# Fitting an antibody to an isochorismatase-like protein

One residue from the end of the target sits a helical tyrosine, offering a broad ring to pack against and a hydroxyl for hydrogen bonding. The target is an isochorismatase-like domain-containing protein from Bacillales, and both chains of the starting antibody Fv meet at this tyrosine. All structures and binding effects here are computed, not measured, and may be mistaken.

The target sequence is MQRKTALLVIDVQVGIVEGPEIGPVFQKEDVLQTIKKLISTARSQSIPVVYVQDLDVAAQDSAEFQIHPEIAPLSDELVIRKKATDAFQLTELHKELQAREINHLAVVGCKTEYCVDTTCRRATTLGYDVTLVADAHSTTGNDVLSAERIIAHHNALLHGLDNVSGFVMVRHSGENVFEPTHDQYR

The starting design is VH: EVKLEESGAELVRPGASVTLSCAASGYVSGIIYMHWVKQPPVGGLEWIGTLDLHRLLIAYNQNFKGRATLTADKSSSTAYMELRSLTSEDSAVYYCTRIVLYLGLIEPDEDRYYWGQGTSVTVSS VL: DIQMTQSPSSLSASLGGKVTITCQSSQDISTSVGWYQHKPGKGPRLLIHYASTLQPDIPSRFSGSGSGRDYSFSISNLEPEDTATYYCLQDNGDLWTFGAGTKLELK

Predicted complex (target, then binder):
Amino acid sequence: MQRKTALLVIDVQVGIVEGPEIGPVFQKEDVLQTIKKLISTARSQSIPVVYVQDLDVAAQDSAEFQIHPEIAPLSDELVIRKKATDAFQLTELHKELQAREINHLAVVGCKTEYCVDTTCRRATTLGYDVTLVADAHSTTGNDVLSAERIIAHHNALLHGLDNVSGFVMVRHSGENVFEPTHDQYR
Amino acid sequence: EVKLEESGAELVRPGASVTLSCAASGYVSGIIYMHWVKQPPVGGLEWIGTLDLHRLLIAYNQNFKGRATLTADKSSSTAYMELRSLTSEDSAVYYCTRIVLYLGLIEPDEDRYYWGQGTSVTVSS
Amino acid sequence: DIQMTQSPSSLSASLGGKVTITCQSSQDISTSVGWYQHKPGKGPRLLIHYASTLQPDIPSRFSGSGSGRDYSFSISNLEPEDTATYYCLQDNGDLWTFGAGTKLELK
């Protein structure tokens, strides 16, 4: 089967990354730099970069709503706006990916246990293989777990998560995350 | 300090099976990949297969598929390789290696790549 | 099914000199290349990962470069302990392919 990858950048918006209302996310500078590097690599290899923006982050005319300026999309890069935690729910994302013959997603973004988690799981039920980039997603803490523990937990939990038609592999940004390894384990 | 304790040298007959073990000592937090590599007396290194200790995902070199079986005991962090139907061509030094994918954003100071010293297998009639 | 073509198969060089070893992959592997040193009676030792990243405690006289399908590895200011066999390893994901190796001998 021919593997065709897109980089999916989930909700890397100023309000989530920087705060103060929603963010800041844990290690925001490091995570942004990692995502920025992955985007640059994807572009150099002609791998589509697809952005997701959550409409519930802030008013659309606010600075907080904007995709973080450090990783701003190019004019020809797809931006999907969503209201649900699941980036596929009631959006054109699946249709747009199918039109591009994409069957593998490298996933980065925010927040680890919300939109990143939900979208990774949904993608596998829709037939995508997923590479979650272990050091390219982040979140905030809650009353139960610190952000650091949430990130580590999700990397452990999602690795190998299998929905028959697709499964998640967790890999580090230093690897070639755009070349899927999934078929070696089938 | 993390070490890999490999099982000892083996002298076996053609047609027999051998099981090599590789135990990691010391605590390592992360997704642990155990790889097995063959070094024949003449020639270079050859990858046999990989086992993911976290989810027990296994990949094999096609040259060994059907003859090699990788298993693990997660509680003791020990990987095993069974090699069946041995011939003189299987006489070699076998290495295990451990590679760790760290789960968090903060990388520890520890080495991610650690190789055993090798286990000699001699197949003789 | 990635092939790694490593050359040369052997080298002879003088102390203080420089050598370069190359590997070409059968397809683009996007810097997923490690370089290993292997001495008799010891396990292989990783020197460089991701084509150019020097491992901790490895002297800076070791270096690597390359992208796409073409990769190189160099040792400058050669020392007696550099006598070894050197391998490139393609590790794109968990599927591994070694180059055939280069035996380095110092005169």
């Amino acid at each position: 089967m021919q593997r065709k990858t897109a980089l999916l950048v989930i909700d890397v918006q100023v309000g989530i990354v920087e705060g103060p209302e929603i963010g800041p996310v844990f290690q925001k500078e490091d995570v942004l730099q990692t995502i920025k590097k992955l985007i640059s690599t994807a572009r150099s290899q002609s791998i589509p970069v697809v952005y997701v923006q959550d409409l519930d982050v802030a008013a659309q005319d606010s600075a907080e709503f904007q995709i973080h300026p450090e990783i701003a999309p190019l004019s020809d890069e797809l931006v999907i706006r969503k209201k649900a935690t699941d980036a596929f729910q009631l959006t054109e994302l699946h249709k747009e990916l199918q039109a591009r013959e994409i069957n593998h997603l490298a996933v980065v973004g925010c927040k680890t246990e919300y939109c990143v988690d939900t979208t990774c799981r949904r993608a596998t039920t829709l037939g995508y293989d997923v590479t979650l980039v272990a050091d390219a997603h982040s979140t905030t803490g809650n009353d139960v777990l610190s952000a650091e523990r949430i990130i580590a937990h999700h990397n452990a939990l999602l690795h190998g998560l299998d929905n028959v038609s697709g499964f998640v592999m967790v890999r580090h940004s230093g690897e070639n995350v755009f070349e899927p390894t999934h078929d070696q384990y089938r | 300090e993390v070490k890999l304790e490999e099982s000892g040298a083996e002298l076996v007959r053609p047609g027999a099976s051998v099981t090599l073990s590789c135990a990691a000592s010391g605590y390592v937090s992360g997704i642990i990949y155990m790889h097995w590599v063959k070094q024949p007396p003449v020639g270079g290194l050859e990858w046999i297969g990989t086992l993911d200790l976290h989810r027990l995902l296994i990949a094999y070199n096609q040259n060994f598929k059907g003859r090699a079986t990788l298993t693990a005991d997660k509680s003791s962090s020990t990987a095993y390789m069974e090699l069946r139907s041995l011939t003189s061509e299987d006489s070699a030094v076998y290495y295990c290696t451990r590679i760790v994918l760290y789960l968090g954003l903060i990388e520890p100071d520890e080495d991610r790549y650690y190789w055993g010293q090798g286990t000699s297998v001699t197949v003789s009639s | 099914d990635i092939q790694m073509t490593q050359s040369p198969s052997s080298l002879s060089a003088s102390l203080g000199g420089k050598v370069t070893i190359t590997c070409q992959s059968s397809q683009d592997i996007s810097t997923s290349v490690g370089w290993y040193q292997h001495k008799p009676g010891k396990g292989p030792r990783l020197l460089i990962h991701y084509a150019s990243t020097l491992q901790p405690d490895i002297p800076s006289r070791f270096s690597g470069s390359g992208s796409g399908r073409d990769y190189s590895f160099s040792i400058s200011n050669l020392e007696p302990e550099d006598t070894a066999t050197y391998y490139c390893l393609q590790d794109n994901g968990d599927l591994w392919t070694f180059g055939a190796g280069t035996k380095l001998e110092l005169k």

Numbering runs sequentially along each chain. Antibody residues are marked heavy or light, and each variant is compared with the parent, the best design so far.

## 1. Heavy 56 and light 93

What happens with heavy L56->G in CDR-H2 and light G93->S in CDR-L3? The variant is predicted to bind more tightly and becomes the parent. Heavy 56 has no steady contact either way. Light G93 grazes target R171 and T181, while serine brushes E179, P180, T181 and Q184. Nearby, light D94 gains packing on target T181, and heavy I31 on target V170. A small hydroxyl plausibly suits this polar patch, but neither substitution can claim the gain alone.

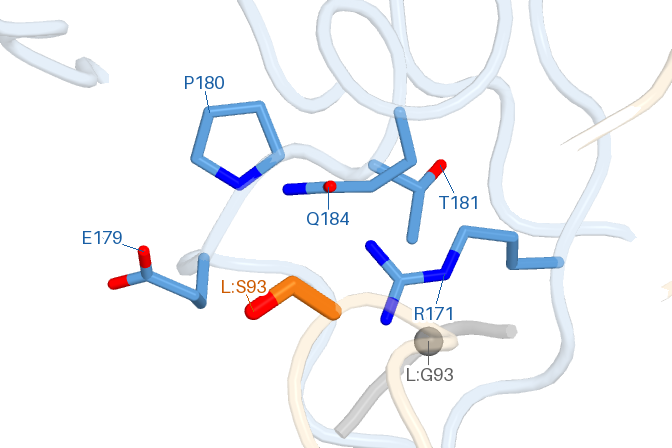
Light G93->S near target R171, E179, T181 and Q184, with the old side chain gray, the new one orange and target residues blue. These views use one predicted model apiece and draw its polar contacts as dashes; a bond that most other predictions lack is treated as absent in the text.

## 2. Heavy 102 and light 93

How does heavy Y102->P in CDR-H3 fare alongside light S93->G? The pair ranks lower. Heavy Y102 packs against target H172, a contact that proline gives up while also constraining the backbone. Glycine at light 93 merely skims target T181 and Q184. Either loss could matter.

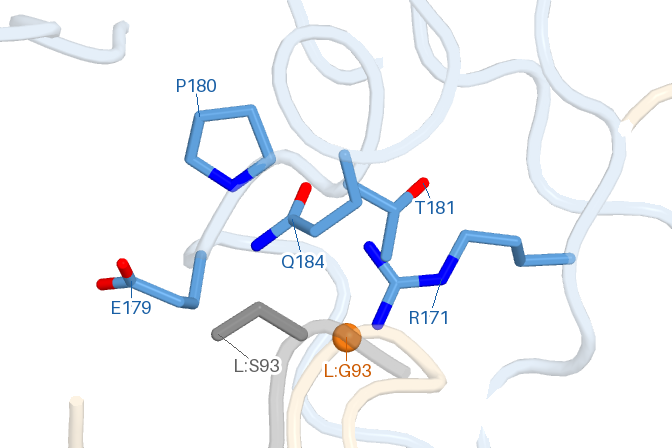
Light S93->G near target R171, E179, T181 and Q184.

## 3. Heavy 59 and 101

What follows from heavy A59->V in CDR-H2 with heavy L101->V in CDR-H3? The modelled interaction gets weaker. Heavy 59 rests on target Q184 and Y185 as before. Heavy L101 spans target V170, R171 and H172, but valine reaches only R171, and heavy Y102 loses target H172 too. The shorter reach at heavy 101 is the likelier cause.

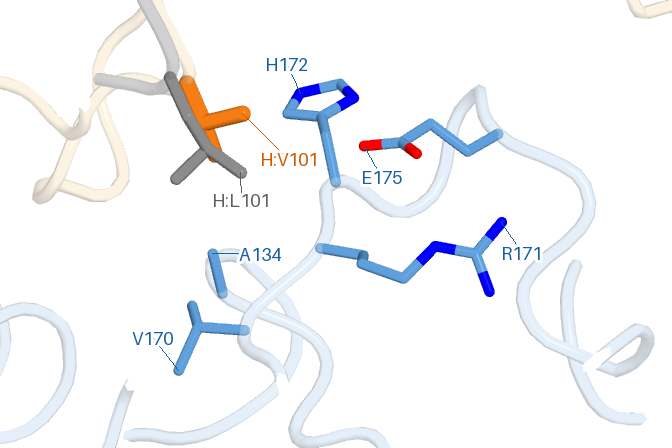
Heavy L101->V beside target V170, R171 and H172.

## 4. Light 30 and 93

Do light S30->N in CDR-L1 and light S93->A change the picture? The ranking is about level, and the parent stays. Asparagine keeps serine's packing on target N176 and adds a hydrogen bond to it. Alanine at light 93 brushes much the same patch as serine. The serine hydroxyl may matter little in this pose, or the two substitutions may offset each other.

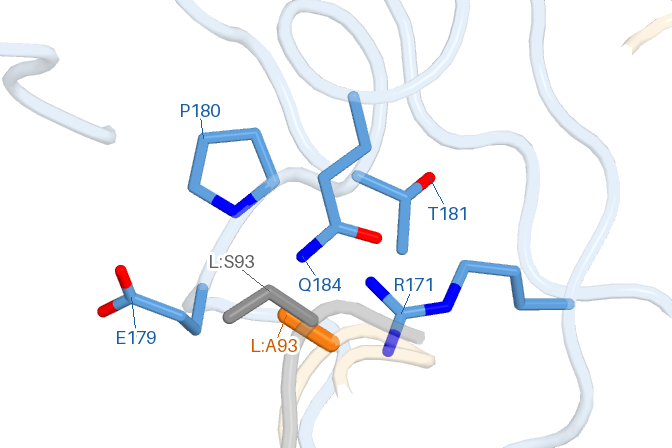
Light S93->A near target R171, E179, T181 and Q184.

## 5. Light 30 and 92

What about light S30->G together with light N92->Q in CDR-L3? This variant is expected to be a stronger binder, and both substitutions carry forward. Light N92 hydrogen-bonds to target N176; the longer glutamine bonds to that residue's backbone and packs against it. Glycine at light 30 nearly lets go of target N176, while the backbone of light D28 gains a bond to it. Heavy Y33 and T50 settle onto target Y185, though heavy L57, A59 and L101 each lose a contact. The pair seems to reseat the antibody.

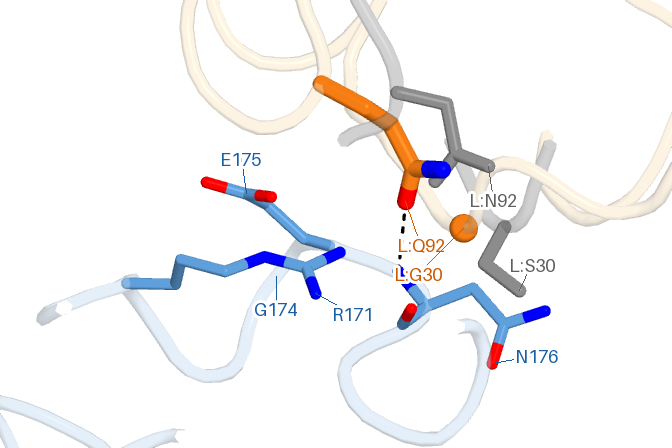
Light N92->Q and S30->G near target G174, E175 and N176, with the old binder laid onto the new pose.

## 6. Heavy 52 and 101

Where do heavy D52->N in CDR-H2 and heavy L101->W lead? The variant is predicted to bind far more weakly. Heavy D52 hydrogen-bonds to target H159, whereas neutral asparagine hardly reaches it, and heavy R55 also loses its packing there. Tryptophan keeps leucine's contact with target H172 but not V170. The histidine may prefer a carboxylate partner, and the large ring may fit poorly; this variant cannot separate the two.

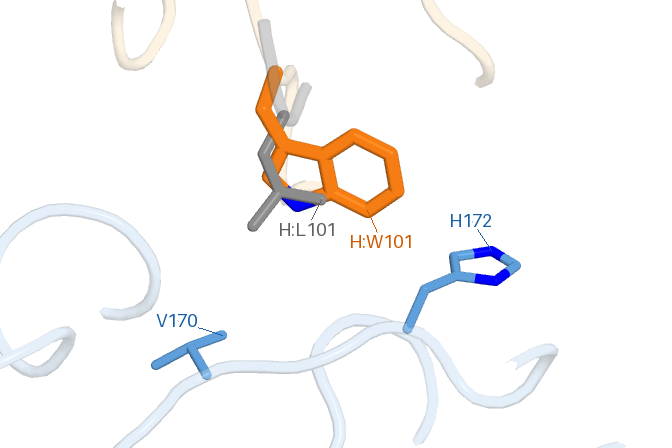
Heavy L101->W beside target V170 and H172.

## 7. Heavy 106

What does a positive charge do in CDR-H3, through heavy I106->K? The predicted binding is essentially unchanged, so the parent stands. Isoleucine only skirts target F26, Q27 and E148. Lysine finds no steady partner, even with that glutamate nearby, which suggests an exposed position at the rim.

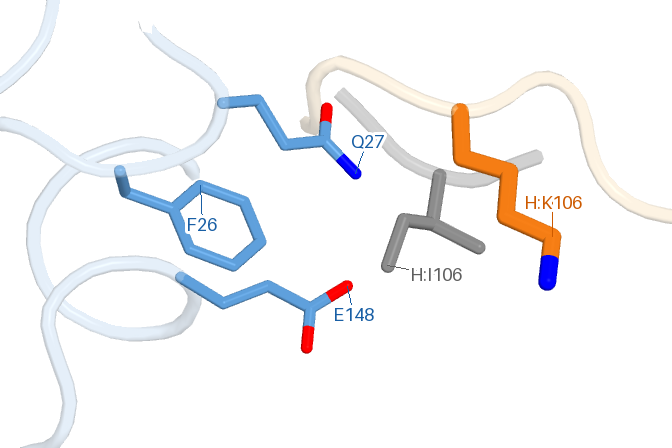
Heavy I106->K near target F26, Q27 and E148.

## 8. Heavy 50 and light 95

How does the design respond to heavy T50->W in CDR-H2 and light L95->S in CDR-L3? It ranks far lower. In the parent, heavy T50 packs on target Y185, and light L95 covers target T181, Q184 and Y185. The variant cannot be placed reliably, so its contacts are unknown. Crowding the tyrosine, stripping its hydrophobic cover, or both could be responsible.

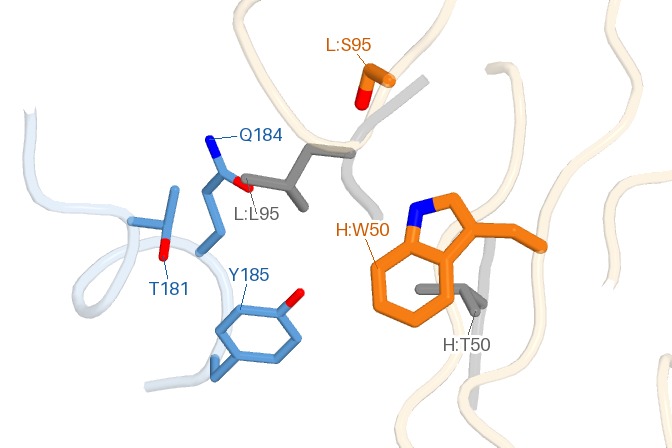
Light L95->S and heavy T50->W around target T181, Q184 and Y185.

## 9. Heavy 106

Does a small polar side chain, heavy I106->S, make a difference? The modelled interaction holds roughly steady, and isoleucine stays. Serine leaves target F26 and Q27 and just grazes E148. With hydrophobic, charged and polar residues faring alike, this position appears to contribute little.

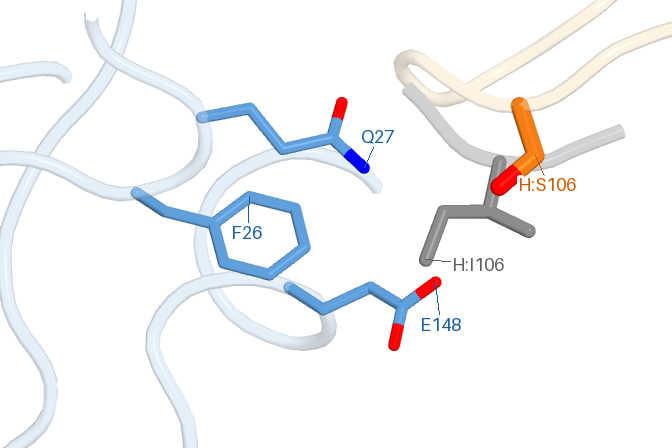
Heavy I106->S near target F26, Q27 and E148.

## 10. Heavy 59 and light 31

What comes of heavy A59->S with light T31->Y in CDR-L1? A much weaker binder is expected. Heavy 59 still packs on target Y185. Light T31, however, hydrogen-bonds to the backbone of target G174 through both its own backbone and its side chain, and tyrosine loses both bonds. Heavy Y33 also loses its bond to target H159, and a few new contacts elsewhere do not compensate. A bulky ring probably prevents the close approach that backbone pairing needs, though the serine may share the blame.

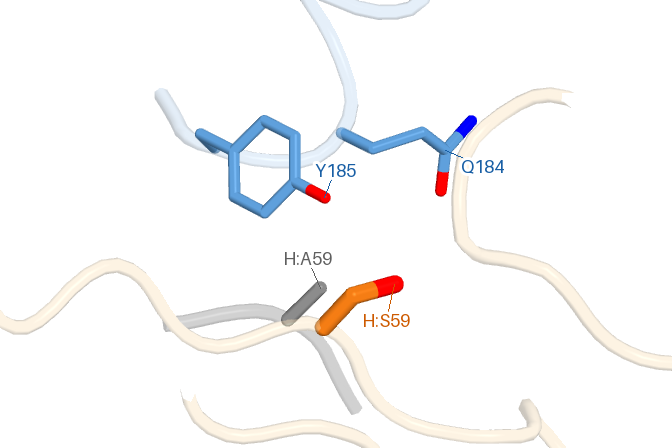
Heavy A59->S beside target Q184 and Y185.

## 11. Heavy 105 and light 93

What is the effect of heavy L105->Y in CDR-H3 plus light S93->I? The variant ranks below the parent. Heavy L105 nestles among target F26, Q27, V31, D135 and I151. Tyrosine loses F26 but hydrogen-bonds to target S138 and the backbone of H137. Light S93, in the current pose, packs on target R171 and T181 and bonds to E175, T181 and Y185; isoleucine keeps only E175. Light T31 also loses its backbone pairing with target G174. The losses on the light chain may outweigh anything tyrosine adds.

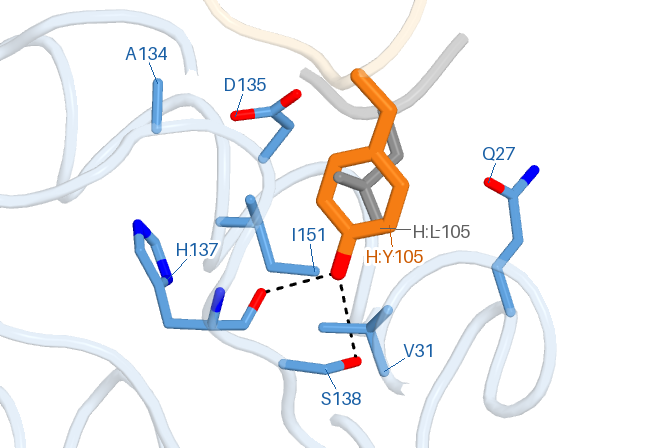
Heavy L105->Y among target Q27, V31, D135, H137, S138 and I151.

## 12. Heavy 101 and light 93

How do heavy L101->I and light S93->R compare with the parent? The modelled interaction gets much weaker. Isoleucine, branching closer to the backbone, only grazes target V170 and H172, where leucine packs. Arginine forms a salt bridge with target E179 but abandons the serine's hydrogen bonds, and light D28 loses its bond to target N176. One charge pair seems a poor trade for a close-fitting network, although either substitution could drive the drop.

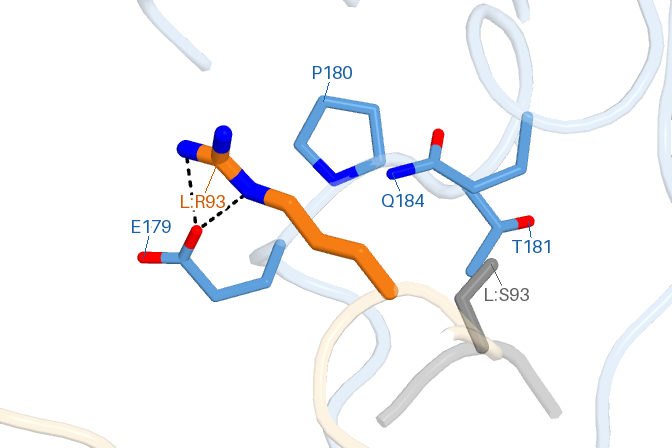
Light S93->R near target E179, T181 and Q184, with the old binder laid onto the new pose.

## 13. Light 94

What does light D94->G do in CDR-L3? The variant is predicted to bind more tightly and takes over as parent. Both residues only brush target Y185, but the neighbours change: light Q92 and S93 gain hydrogen bonds to target R171, and light S32 packs on target E175. Glycine may let the loop settle, or may help by removing a negative charge near an acidic stretch. Heavy Y33 and T50 lose their packing on target Y185, and heavy Y33 its bond to target H159, so those contacts appear dispensable.

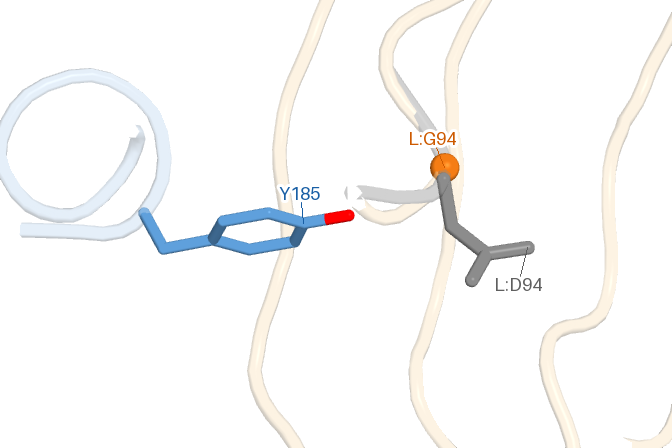
Light D94->G beside target Y185.

## 14. Light 95

Does the side chain's branching matter in light L95->I? The two designs rank about equally, and leucine is kept. Isoleucine gives up target T181 but still packs on Q184 and Y185. Hydrophobic cover for those two may count for more than exact shape.

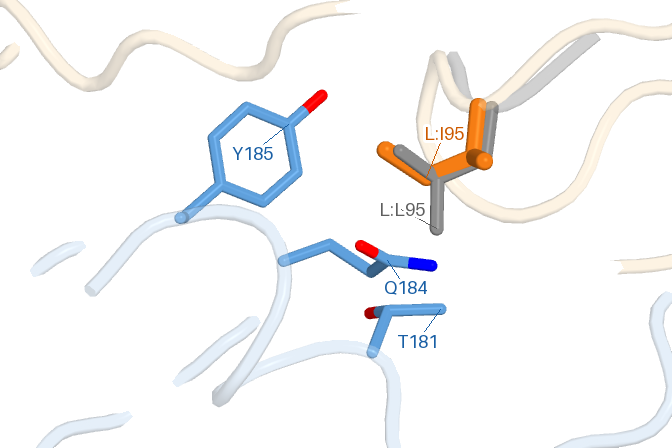
Light L95->I against target T181, Q184 and Y185.

## 15. Light 92

What happens when an amide becomes a hydrocarbon, in light Q92->L? The variant is expected to be a weaker binder, so glutamine stays. Light Q92 hydrogen-bonds to target R171 and the backbone of N176 while packing on E175. Leucine packs on target N176 and E179 but can make neither bond. New hydrogen bonds appear elsewhere, yet the amide seems worth more on this polar surface.

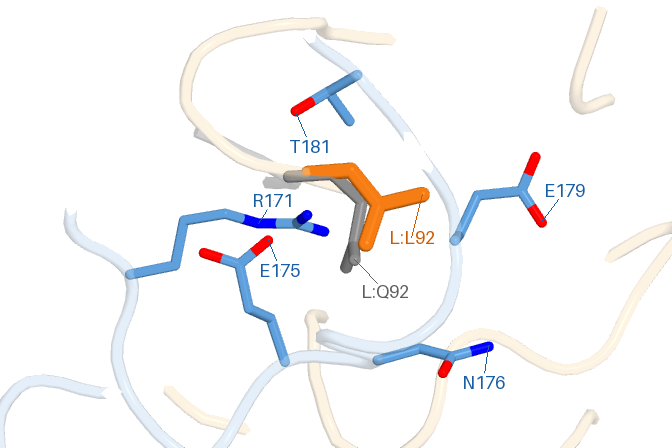
Light Q92->L among target R171, E175, N176 and E179.

## What the target asks of a binder

The best design is variant 13, carrying heavy L56->G and light S30->G, N92->Q, G93->S and D94->G. It ranks far above the start, with a confidently predicted interface.

Its sequence is VH: EVKLEESGAELVRPGASVTLSCAASGYVSGIIYMHWVKQPPVGGLEWIGTLDLHRGLIAYNQNFKGRATLTADKSSSTAYMELRSLTSEDSAVYYCTRIVLYLGLIEPDEDRYYWGQGTSVTVSS VL: DIQMTQSPSSLSASLGGKVTITCQSSQDIGTSVGWYQHKPGKGPRLLIHYASTLQPDIPSRFSGSGSGRDYSFSISNLEPEDTATYYCLQDQSGLWTFGAGTKLELK

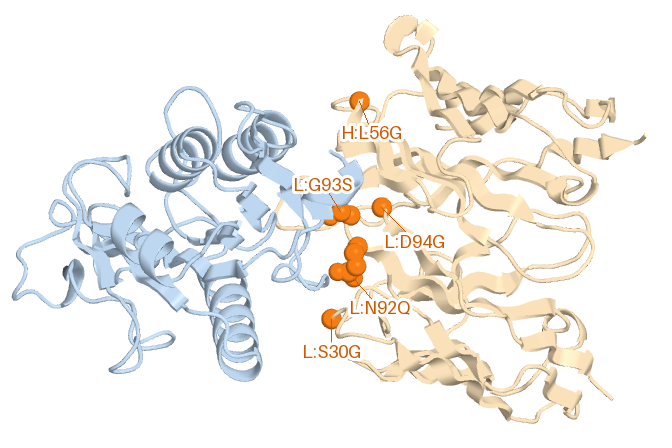
The final complex, with the target pale blue, the binder pale orange and side chains that differ from the start as orange spheres.

The predictions favor polar partners for target R171, G174, E175, N176 and T181: an amide at light 92, a small residue such as serine at light 93, glycine at light 94, and a compact light 31 that permits backbone pairing. Target H159 pairs with heavy D52, while heavy H54 and R55 bond to the nearby target backbone.

They also favor aliphatic packing: leucine or isoleucine at light 95 over target Q184 and Y185, and leucine at heavy 101 against target V170. Heavy L103 lies along target A152, N155 and A156, and heavy L105 between target F26, V31 and I151, though neither is tested alone. Heavy 106 is tolerant.

The predictions argue against leucine at light 92. With less certainty, since these come paired with other substitutions, they also disfavor bulk at light 31, light 93 or heavy 50, replacing heavy D52 or L101, proline at heavy 102, and a small polar residue at light 95.